# Nanobody design against a DUF6318 domain-containing protein from Micrococcaceae

Target sequence: MADETPTATAAATPTSTPSAVYKPADASGPAQNVPVPVLPEVAKTETKEGAEAFTKYWFSVLSYAYETGDTDALSKLSKPGCAFCQGLVADIEAAWAEGKWVSGGQIEIPVATATPSTDGSTQVVLQVLQKELVIRNQDGSPYQEKTAATNSGSVAMLNFADSGWVVNDLGLIR

Starting nanobody, numbered sequentially rather than by an antibody scheme: QVQLVESGGGLVQAGGSLRLSCAASGSTIRYYTVGWYRQAPGKQRELVAAITSDGSTDYADSVKGRFTLSRDNAKNTVYLQMNSLKPEDTAVYYCNVDTFIGYWGQGTQVTVSS

Backbone model:
């Protein structure tokens, strides 16, 4: 038997015992009971370490948006002027339109290095590992050729606002 | 909705030239690597050329010196100039915007006759 047993990843979840178990997306349907990413306490600080942790969190929110179609947090953590961020939101919304869903696409950030700029922004250079991703039609068939797993560099430009860190610009390094 | 529209394909004699365009809508390509791929009947899709956000280019060995990739961020468009075309270049040409998800266009047919 196929045994892709879901394992709930530790997150700051409700104290009540969940009645539902995380199930990742597959050809049978979208993911269920996806844990909500939690902003680490260090990411709330205006420090090098805070910027690095926030950027990793931002990508976990991106991965959550892939898996759920819920782009609300991703949008709120990104400035409207971040064209790349707006493109990602639009891409995810298109992927979830018409009963489609996304399987795969989990993201890991092995390295993130923040450097403050003289203009008050903070640049974070990071490595982005994204697993293979499939957009699935309502019947579970692939909508398009799968997106191969990638290992890429990225640069995020952050500002620290009253509400905390926000991404004001984002791009890929090749 | 992110859409990529390839254009500029057609029938051309060997030794001729074509210029392909990939115009994007619904997403700004300024921060993305854009790739051109091609697929001949019965063959696997292969990377032909890619251009990064900062304008760096990379080419498959089979097309180096003949193909030139450029981008115009103001028009949200990438161009593939194909010179000295050979019958072996006959394929459907697709563009792909590297957006982490990676959307593809419908493709444009290039046919090089002897």
């Amino acid at each position: 038997m196929a045994d892709e047993t879901p394992t709930a990843t530790a997150a700051a979840t409700p104290t009540s015992t969940p009645s539902a178990v995380y199930k990742p997306a597959d050809a049978s349907g979208p993911a269920q009971n996806v844990p909500v990413p939690v902003l680490p306490e260090v990411a709330k600080t205006e420090t090098k370490e805070g910027a690095e942790a926030f950027t990793k969190y931002w990508f976990s929110v991106l991965s959550y948006a892939y898996e759920t179609g819920d782009t609300d947090a991703l949008s709120k953590l990104s400035k409207p002027g971040c064209a790349f961020c707006q493109g990602l939101v639009a891409d995810i919304e298109a992927a979830w339109a018409e009963g489609k869903w996304v399987s795969g696409g989990q993201i890991e950030i092995p390295v993130a290095t923040a450097t403050p700029s003289t203009d008050g922004s903070t640049q974070v250079v990071l490595q982005v590992l994204q697993k293979e991703l499939v957009i699935r039609n309502q019947d579970g068939s692939p909508y398009q050729e799968k997106t191969a797993a990638t290992n890429s560099g990225s640069v995020a430009m952050l500002n620290f606002a009253d509400s905390g860190w926000v991404v004001n610009d984002l791009g890929l390094i090749r | 909705q992110v859409q990529l529209v390839e254009s500029g394909g057609g029938l051309v004699q060997a030794g001729g030239s074509l210029r392909l365009s990939c115009a994007a809508s619904g997403s700004t390509i300024r921060y993305y690597t854009v790739g051109w791929y091609r697929q001949a009947p019965g063959k696997q899709r292969e990377l032909v050329a890619a251009i990064t956000s900062d304008g760096s280019t990379d080419y498959a060995d089979s097309v180096k010196g003949r193909f030139t990739l450029s981008r115009d961020n103001a028009k949200n468009t990438v161009y593939l100039q194909m010179n000295s075309l050979k019958p072996e270049d006959t394929a459907v040409y697709y563009c792909n915007v590297d957006t982490f998800i990676g959307y593809w266009g419908q493709g444009t047919q290039v046919t090089v006759s002897s």

All structures and effects described here were computed, not measured, with each outcome drawn from a comparison of predicted interfaces.

## 1. Ser53→Thr

The first variant added a methyl group to Ser53 in the binder's CDR2. The starting design had no reliable binding position, so the serine had no assignable contacts. Predicted affinity was essentially unchanged, and the start remained the working design. Thr53 made no consistent contact with the target, which probably explains the lack of effect.

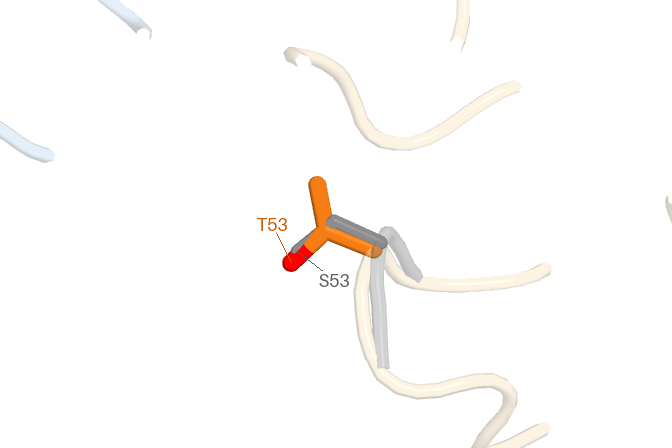
Ser53→Thr, with the old binder laid onto the new pose, the old side chain gray and the new one orange; target residues, blue in close-ups, are too distant to appear. Here and below, any dashes link polar atoms that lie close in one sampled model; the text goes by what most predictions agree on, which may be fewer bonds.

## 2. Tyr32→Gln

Tyr32 in CDR1, likewise without known partners, became a flexible, polar glutamine. Predicted affinity stayed about level, and the edit was dropped. Gln32 lay against the target's Phe84, a contact that apparently added little.

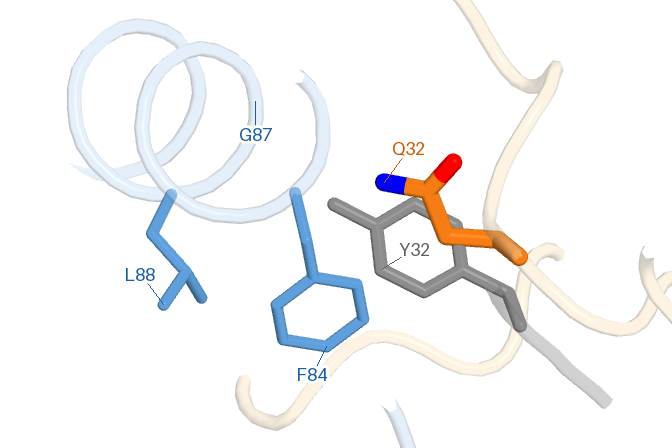
Tyr32→Gln with target residues Phe84, Gly87 and Leu88.

## 3. Phe100→Ile

In CDR3, Phe100, whose contacts were also undefined, was exchanged for a smaller, branched isoleucine. Predicted affinity decreased, so phenylalanine stayed. This variant could not be placed reliably either, leaving no contacts to explain the loss.

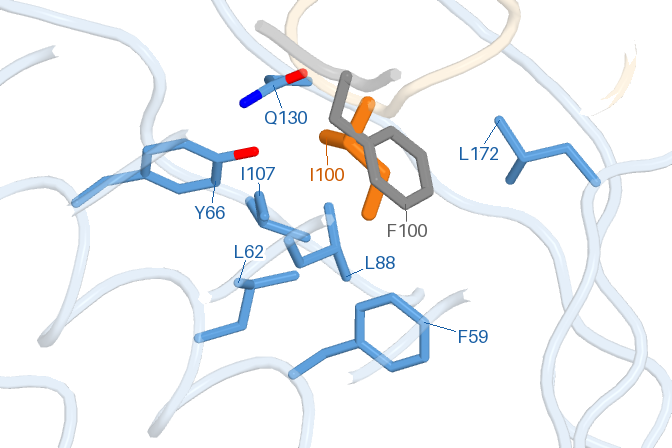
Phe100→Ile with target residues including Phe59, Leu62, Tyr66 and Leu88.

## 4. Ile101→Leu

The next CDR3 residue, Ile101, had no established contacts and was replaced by its isomer leucine. The edit was predicted to boost binding, and the variant became the working design. The binder now had a defined pose, with Leu101 against Tyr66, Asp91 and Ile92 in the target's helices and Leu133 in a strand. Moving the branch point away from the backbone may have let the side chain fit this largely hydrophobic patch.

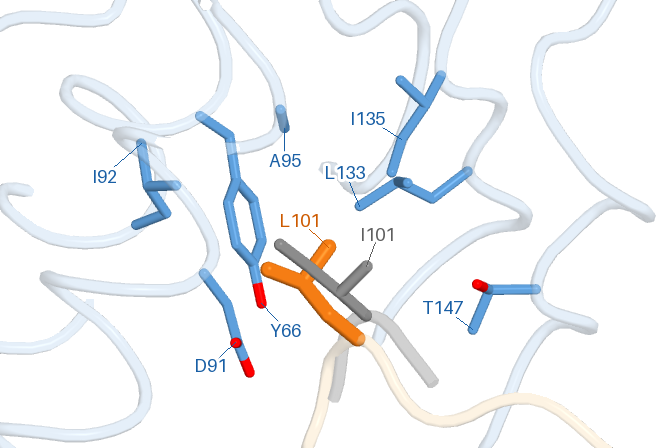
Ile101→Leu with target residues including Tyr66, Asp91, Ile92 and Leu133.

## 5. Tyr32→Ile

In the working design, Tyr32 rested on the target's Phe84, Gly87 and Asp91, and hydrogen-bonded to Asp91 and the backbone of Gly87 and Leu88. Isoleucine removed both its ring and its hydroxyl. There was little change in predicted affinity, and tyrosine was retained.

The binder shifted, placing Ile32 against Gln86. Its Ser27 lost a hydrogen bond to Asp91, Tyr31 left Gly87, and Phe100 left Leu62. Meanwhile, Thr99 met Leu88 and bonded to Asp91, and the Gly102 backbone bonded to Gln144. These gains may have offset the losses.

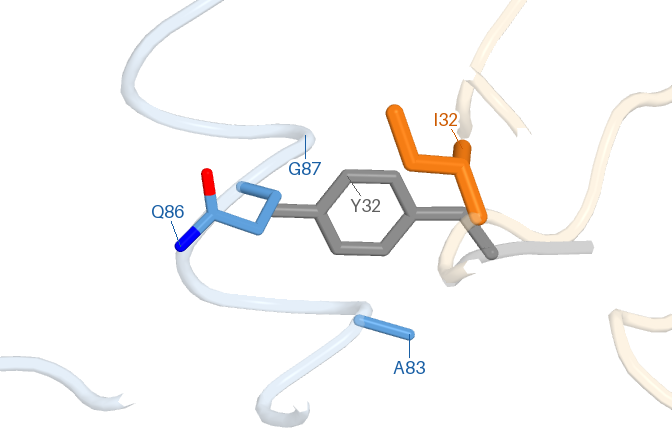
Tyr32→Ile, with the old binder laid onto the new pose, and target residues Ala83, Gln86 and Gly87.

## 6. Asp98→Glu

Asp98 in CDR3 touched the target's Leu172 and formed a salt bridge with Arg174. Glutamate lengthened the side chain while preserving its charge. Predicted affinity increased greatly, and Glu98 entered the working design.

The salt bridge persisted, and the side chain now lay along Arg174 instead of Leu172, while the binder's Tyr103 lost contact with Gln144. The extra methylene probably allowed better charge pairing away from the hydrophobic leucine, although the contacts alone do not explain so large a gain.

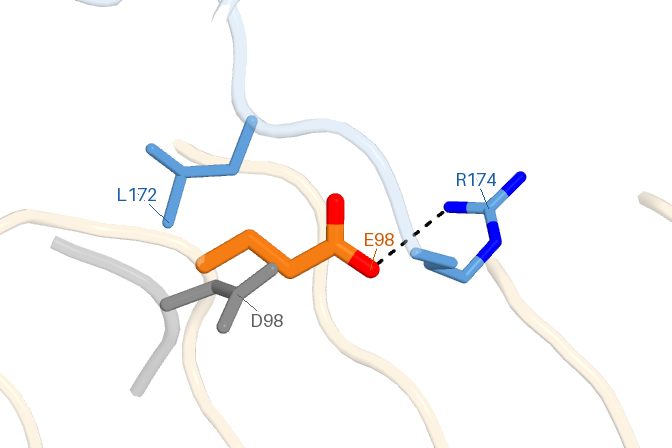
Asp98→Glu with target residues Leu172 and Arg174.

## 7. Glu98→Gln and Leu101→Gly

This variant neutralized Glu98, the partner of the target's Arg174, and removed the side chain of Leu101, which touched Tyr66, Asp91 and Leu133. Predicted affinity was lower, and neither edit was kept.

Gln98 stayed against Arg174 without a salt bridge, and Gly101 only grazed Thr147 and Thr150. The binder's Phe100 left Leu62, and its backbone hydrogen bond moved from Gln130 to Thr150. Lost charge and lost hydrophobic contact were both plausible causes, but their shares could not be separated.

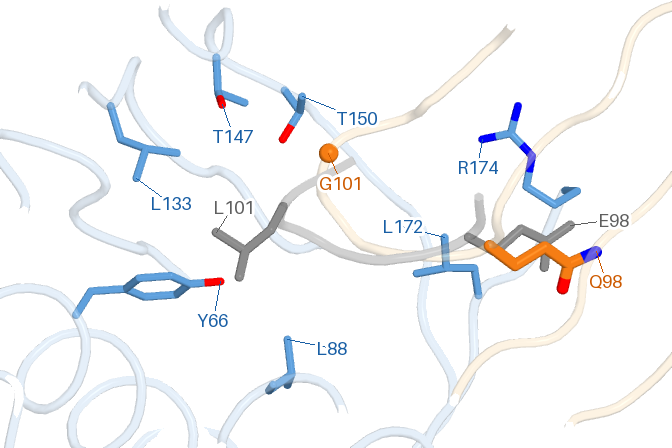
Glu98→Gln and Leu101→Gly with target residues including Tyr66, Leu133, Thr147 and Arg174.

## 8. Thr33→Leu

Thr33 in CDR1, in only marginal contact with the target's Arg174, was changed to leucine. Predicted affinity fell sharply, and the edit was rejected. No dependable pose remained. A larger hydrophobic group might have crowded the nearby salt bridge or disturbed the binder's loops, but there were no contacts to confirm either idea.

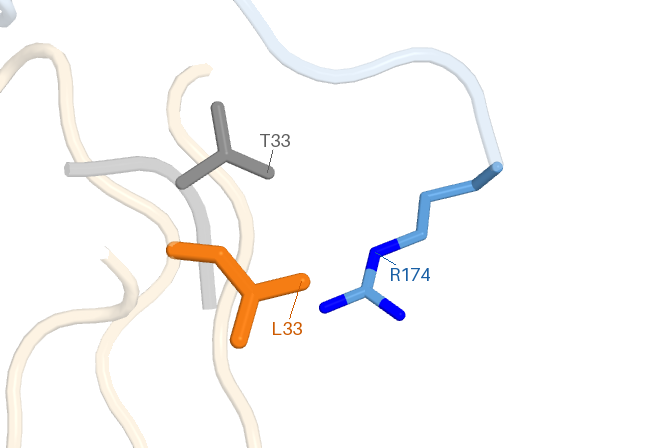
Thr33→Leu with target residue Arg174.

## 9. Thr99→Met

Thr99 in CDR3 brushed the target's Phe84, Leu88 and Leu172. Methionine put a longer, nonpolar chain beside these hydrophobic residues. It was predicted to diminish binding severely, so the working design stood. The binder lost its defined pose, suggesting that threonine mattered more than its light contacts implied.

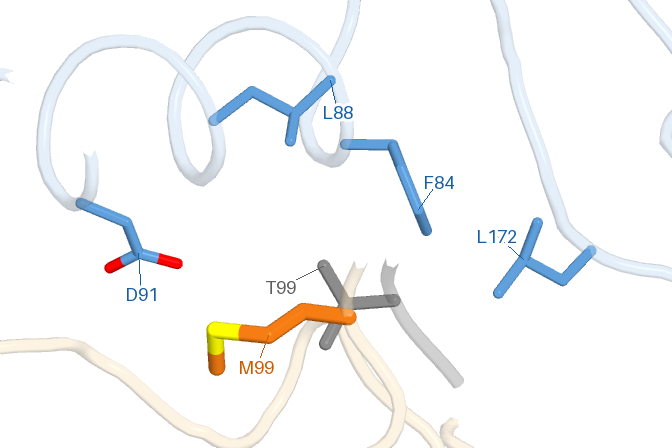
Thr99→Met with target residues Phe84, Leu88, Asp91 and Leu172.

## 10. Thr99→Val

Valine preserved the shape of Thr99, still lightly touching Phe84, Leu88 and Leu172, but replaced its hydroxyl with a methyl. Predicted affinity was much lower, and threonine stayed. Again the pose became uncertain. Size alone could not explain both substitutions, so the hydroxyl was the likelier requirement, perhaps for holding CDR3 in shape.

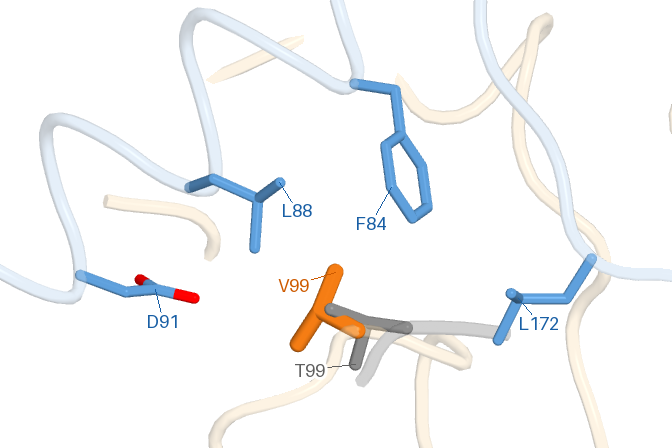
Thr99→Val with target residues Phe84, Leu88, Asp91 and Leu172.

## 11. Ser27→Tyr and Glu98→Leu

Ser27 in CDR1, hydrogen-bonded to the target's Asp91, became tyrosine, while Glu98, paired with Arg174, became leucine. Together they caused a large decrease in predicted affinity and were discarded.

The binder moved, leaving Tyr27 against Ala83 and Leu98 just within reach of Phe84. Its Tyr31 lost Gln86 and Gly87, and Tyr32 lost its bond to the Leu88 backbone. New hydrogen bonds from Thr99 to Asp91 and the Gly102 backbone to Gln144, plus contact between Leu101 and Ile92, did not compensate. The missing salt bridge probably contributed, though neither edit was tested alone.

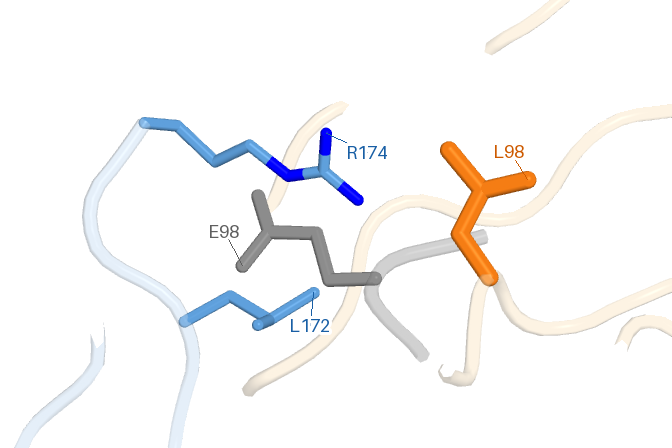
Glu98→Leu with target residues Leu172 and Arg174.

## 12. Glu98→Tyr

Here the only edit replaced Glu98, the salt-bridge partner of the target's Arg174, with tyrosine. Predicted affinity dropped steeply, and glutamate was retained. Tyr98 still lay against Arg174 but could not pair with its charge. Along with the glutamine and leucine variants, this suggested that the site needed an acid rather than contact alone.

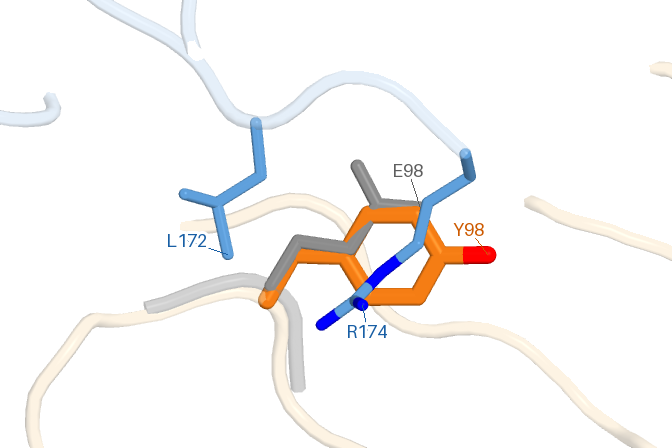
Glu98→Tyr with target residues Leu172 and Arg174.

## 13. Gly26→Ile

Gly26 in CDR1 had no persistent contact with the target and was replaced by isoleucine. Predicted affinity was higher, making this the new working design.

Ile26 itself only skimmed the target's Asp91. However, the binder's Thr28 settled against Ala90 and Asp91 and took over the hydrogen bond to Asp91 from Ser27. The benefit was probably indirect, with the loss of a flexible glycine reshaping CDR1 against the helix.

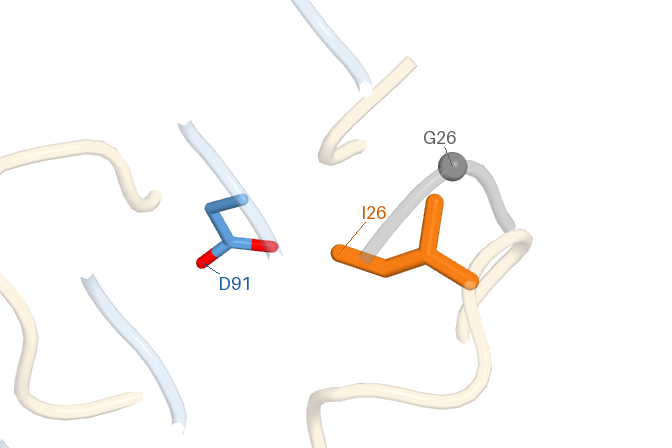
Gly26→Ile, with the old binder laid onto the new pose, and target residue Asp91.

## 14. Phe100→Tyr

Phe100 sat among the target's Phe59, Leu62, Phe84, Leu88, Val128 and Leu172, with its backbone hydrogen-bonded to Gln130. Tyrosine added a hydroxyl to the ring. Predicted affinity held roughly steady, and the working design kept phenylalanine. Tyr100 preserved these contacts and added a hydrogen bond to Ser154, which may merely have repaid the cost of burying a polar group.

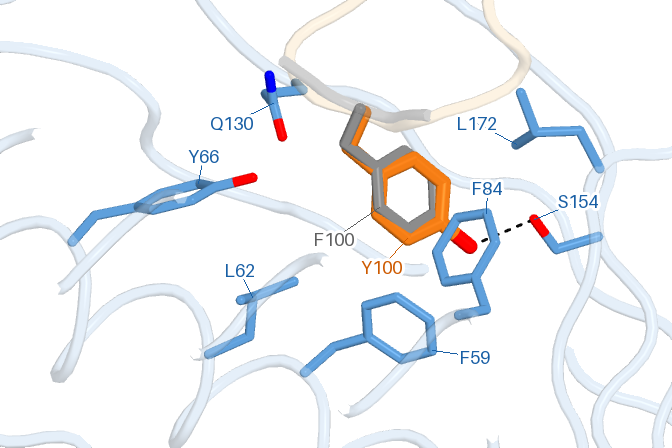
Phe100→Tyr with target residues including Phe59, Leu62, Phe84 and Ser154.

## 15. Tyr32→Trp

Tyr32 lay against the target's Phe84 and Gly87, bonding to Asp91 and the backbone of Gly87 and Leu88. Substituting the larger tryptophan was predicted to diminish binding greatly, and the edit was not kept.

Trp32 touched Phe84, Gly87, Leu88 and Asp91 and still bonded to Asp91, but the backbone bonds disappeared. The binder's Thr28 also lost its hold on Ala90 and Asp91, while framework residues Gln1 and Gln3 gained bonds to Glu145, and Gln3 to Thr147. Since smaller residues had been tolerated in earlier designs, excess bulk displacing CDR1 was the likely problem.

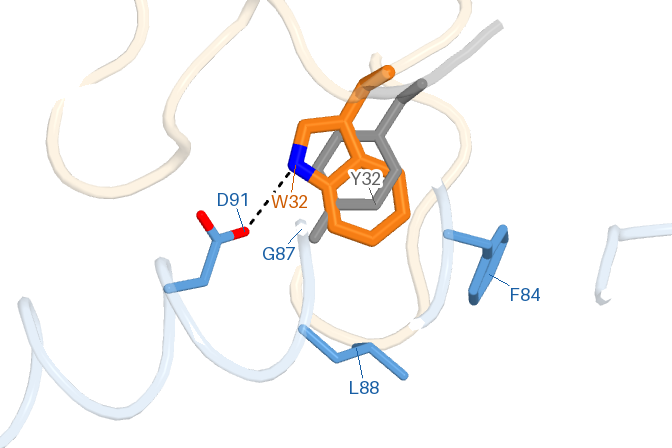
Tyr32→Trp with target residues Phe84, Gly87, Leu88 and Asp91.

## 16. Phe100→Tyr and Leu101→Phe

Phe100, in the hydrophobic pocket around the target's Phe59 and Leu62, again became tyrosine. Leu101, then touching Asp91 and Leu133, became phenylalanine. Predicted affinity increased, and both edits joined the working design.

Tyr100 kept the pocket contacts and bonded to Ser154. Phe101 spread across Tyr66, Leu88, Asp91, Leu133 and Ile135, with a backbone hydrogen bond to Thr147, and the binder's Tyr103 gained a bond to Asp91. Because Tyr100 alone had made little difference, fuller coverage by Phe101 probably drove the gain, though the edits may have cooperated.

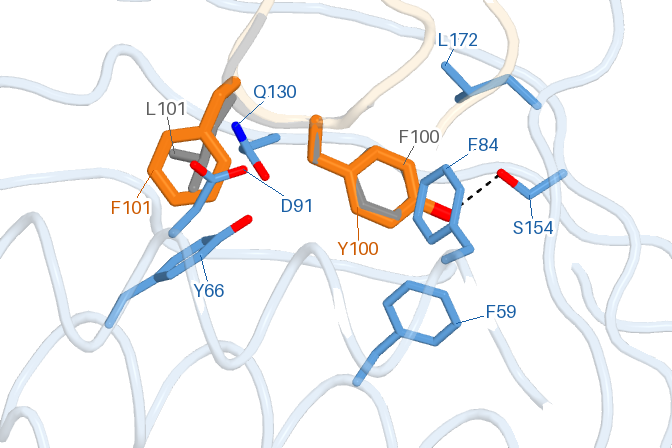
Phe100→Tyr and Leu101→Phe with target residues including Phe59, Tyr66, Asp91 and Ser154.

## 17. Tyr100→Trp and Phe101→Pro

Tyr100, in the pocket beside the target's Ser154, was enlarged to tryptophan, while Phe101, covering the patch from Tyr66 to Ile135, became proline. The pair had far lower predicted affinity and was set aside.

Trp100 kept the pocket and Ser154 contacts and reached Leu170, but its backbone bonded to Thr150 instead of Gln130. Pro101 touched only Thr147 and, lacking an amide hydrogen, could not donate a backbone bond. The binder's Gln1 and Gln3 also lost Tyr143 and Gln144. Uncovering the hydrophobic patch probably hurt, but tryptophan's own effect remained unknown.

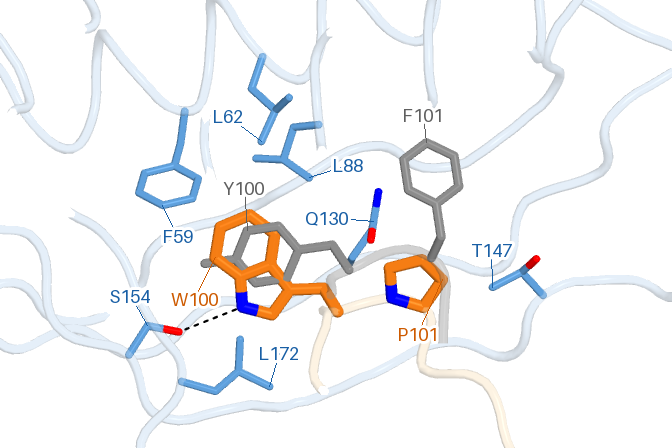
Tyr100→Trp and Phe101→Pro with target residues including Phe59, Leu62, Thr147 and Ser154.

## 18. Tyr100→Asp

Aspartate replaced Tyr100, whose ring filled the target's hydrophobic pocket and bonded to Ser154. Predicted affinity decreased drastically, and tyrosine stayed. The binder no longer had a credible pose. A short, charged side chain would probably leave the pocket unfilled and be costly to bury.

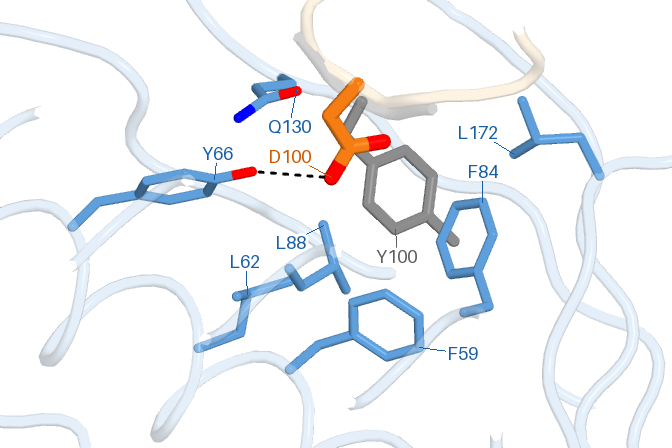
Tyr100→Asp with target residues including Phe59, Leu62, Phe84 and Leu172.

## What the predictions favor

Variant 16 was the best design, differing from the start by Gly26→Ile, Asp98→Glu, Phe100→Tyr and Ile101→Phe. Its predicted affinity was far higher than the start's, and its interface was modelled with confidence.

Final sequence: QVQLVESGGGLVQAGGSLRLSCAASISTIRYYTVGWYRQAPGKQRELVAAITSDGSTDYADSVKGRFTLSRDNAKNTVYLQMNSLKPEDTAVYYCNVETYFGYWGQGTQVTVSS

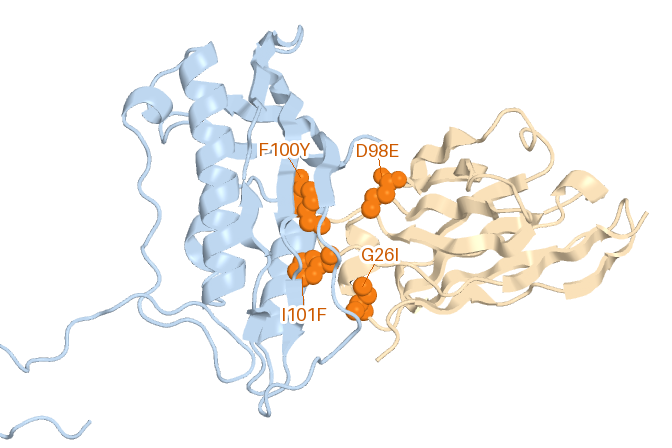
The final complex, with the target pale blue, the binder pale orange and side chains that differ from the start as orange spheres.

CDR3 carried the core of the interface. The predictions favored phenylalanine or tyrosine at binder position 100, in the target pocket formed by Phe59, Leu62, Phe84, Leu88, Val128 and Leu172. Position 101 suited a large hydrophobe, with phenylalanine covering Tyr66, Leu88, Leu133 and Ile135. Position 98 needed an acid, preferably glutamate, for the target's Arg174, and position 99 favored threonine despite its sparse contacts.

CDR1 covered the target's helical stretch from Ala83 to Asp91, helped, apparently indirectly, by Ile26. The binder's Tyr31 lay against Ala83, Gln86 and Gly87, while Thr28, Tyr32 and CDR3's Tyr103 hydrogen-bonded to Asp91. Framework residues Gln1, Gln3 and Leu47 touched Tyr143, Gln144 and Arg174, respectively, but were never varied.

The predictions argued against neutral residues at binder position 98, methionine or valine at 99, isoleucine or aspartate at 100, tryptophan at 32 and leucine at 33. Glycine and proline at 101 also looked unfavorable, though each was tested only alongside another edit.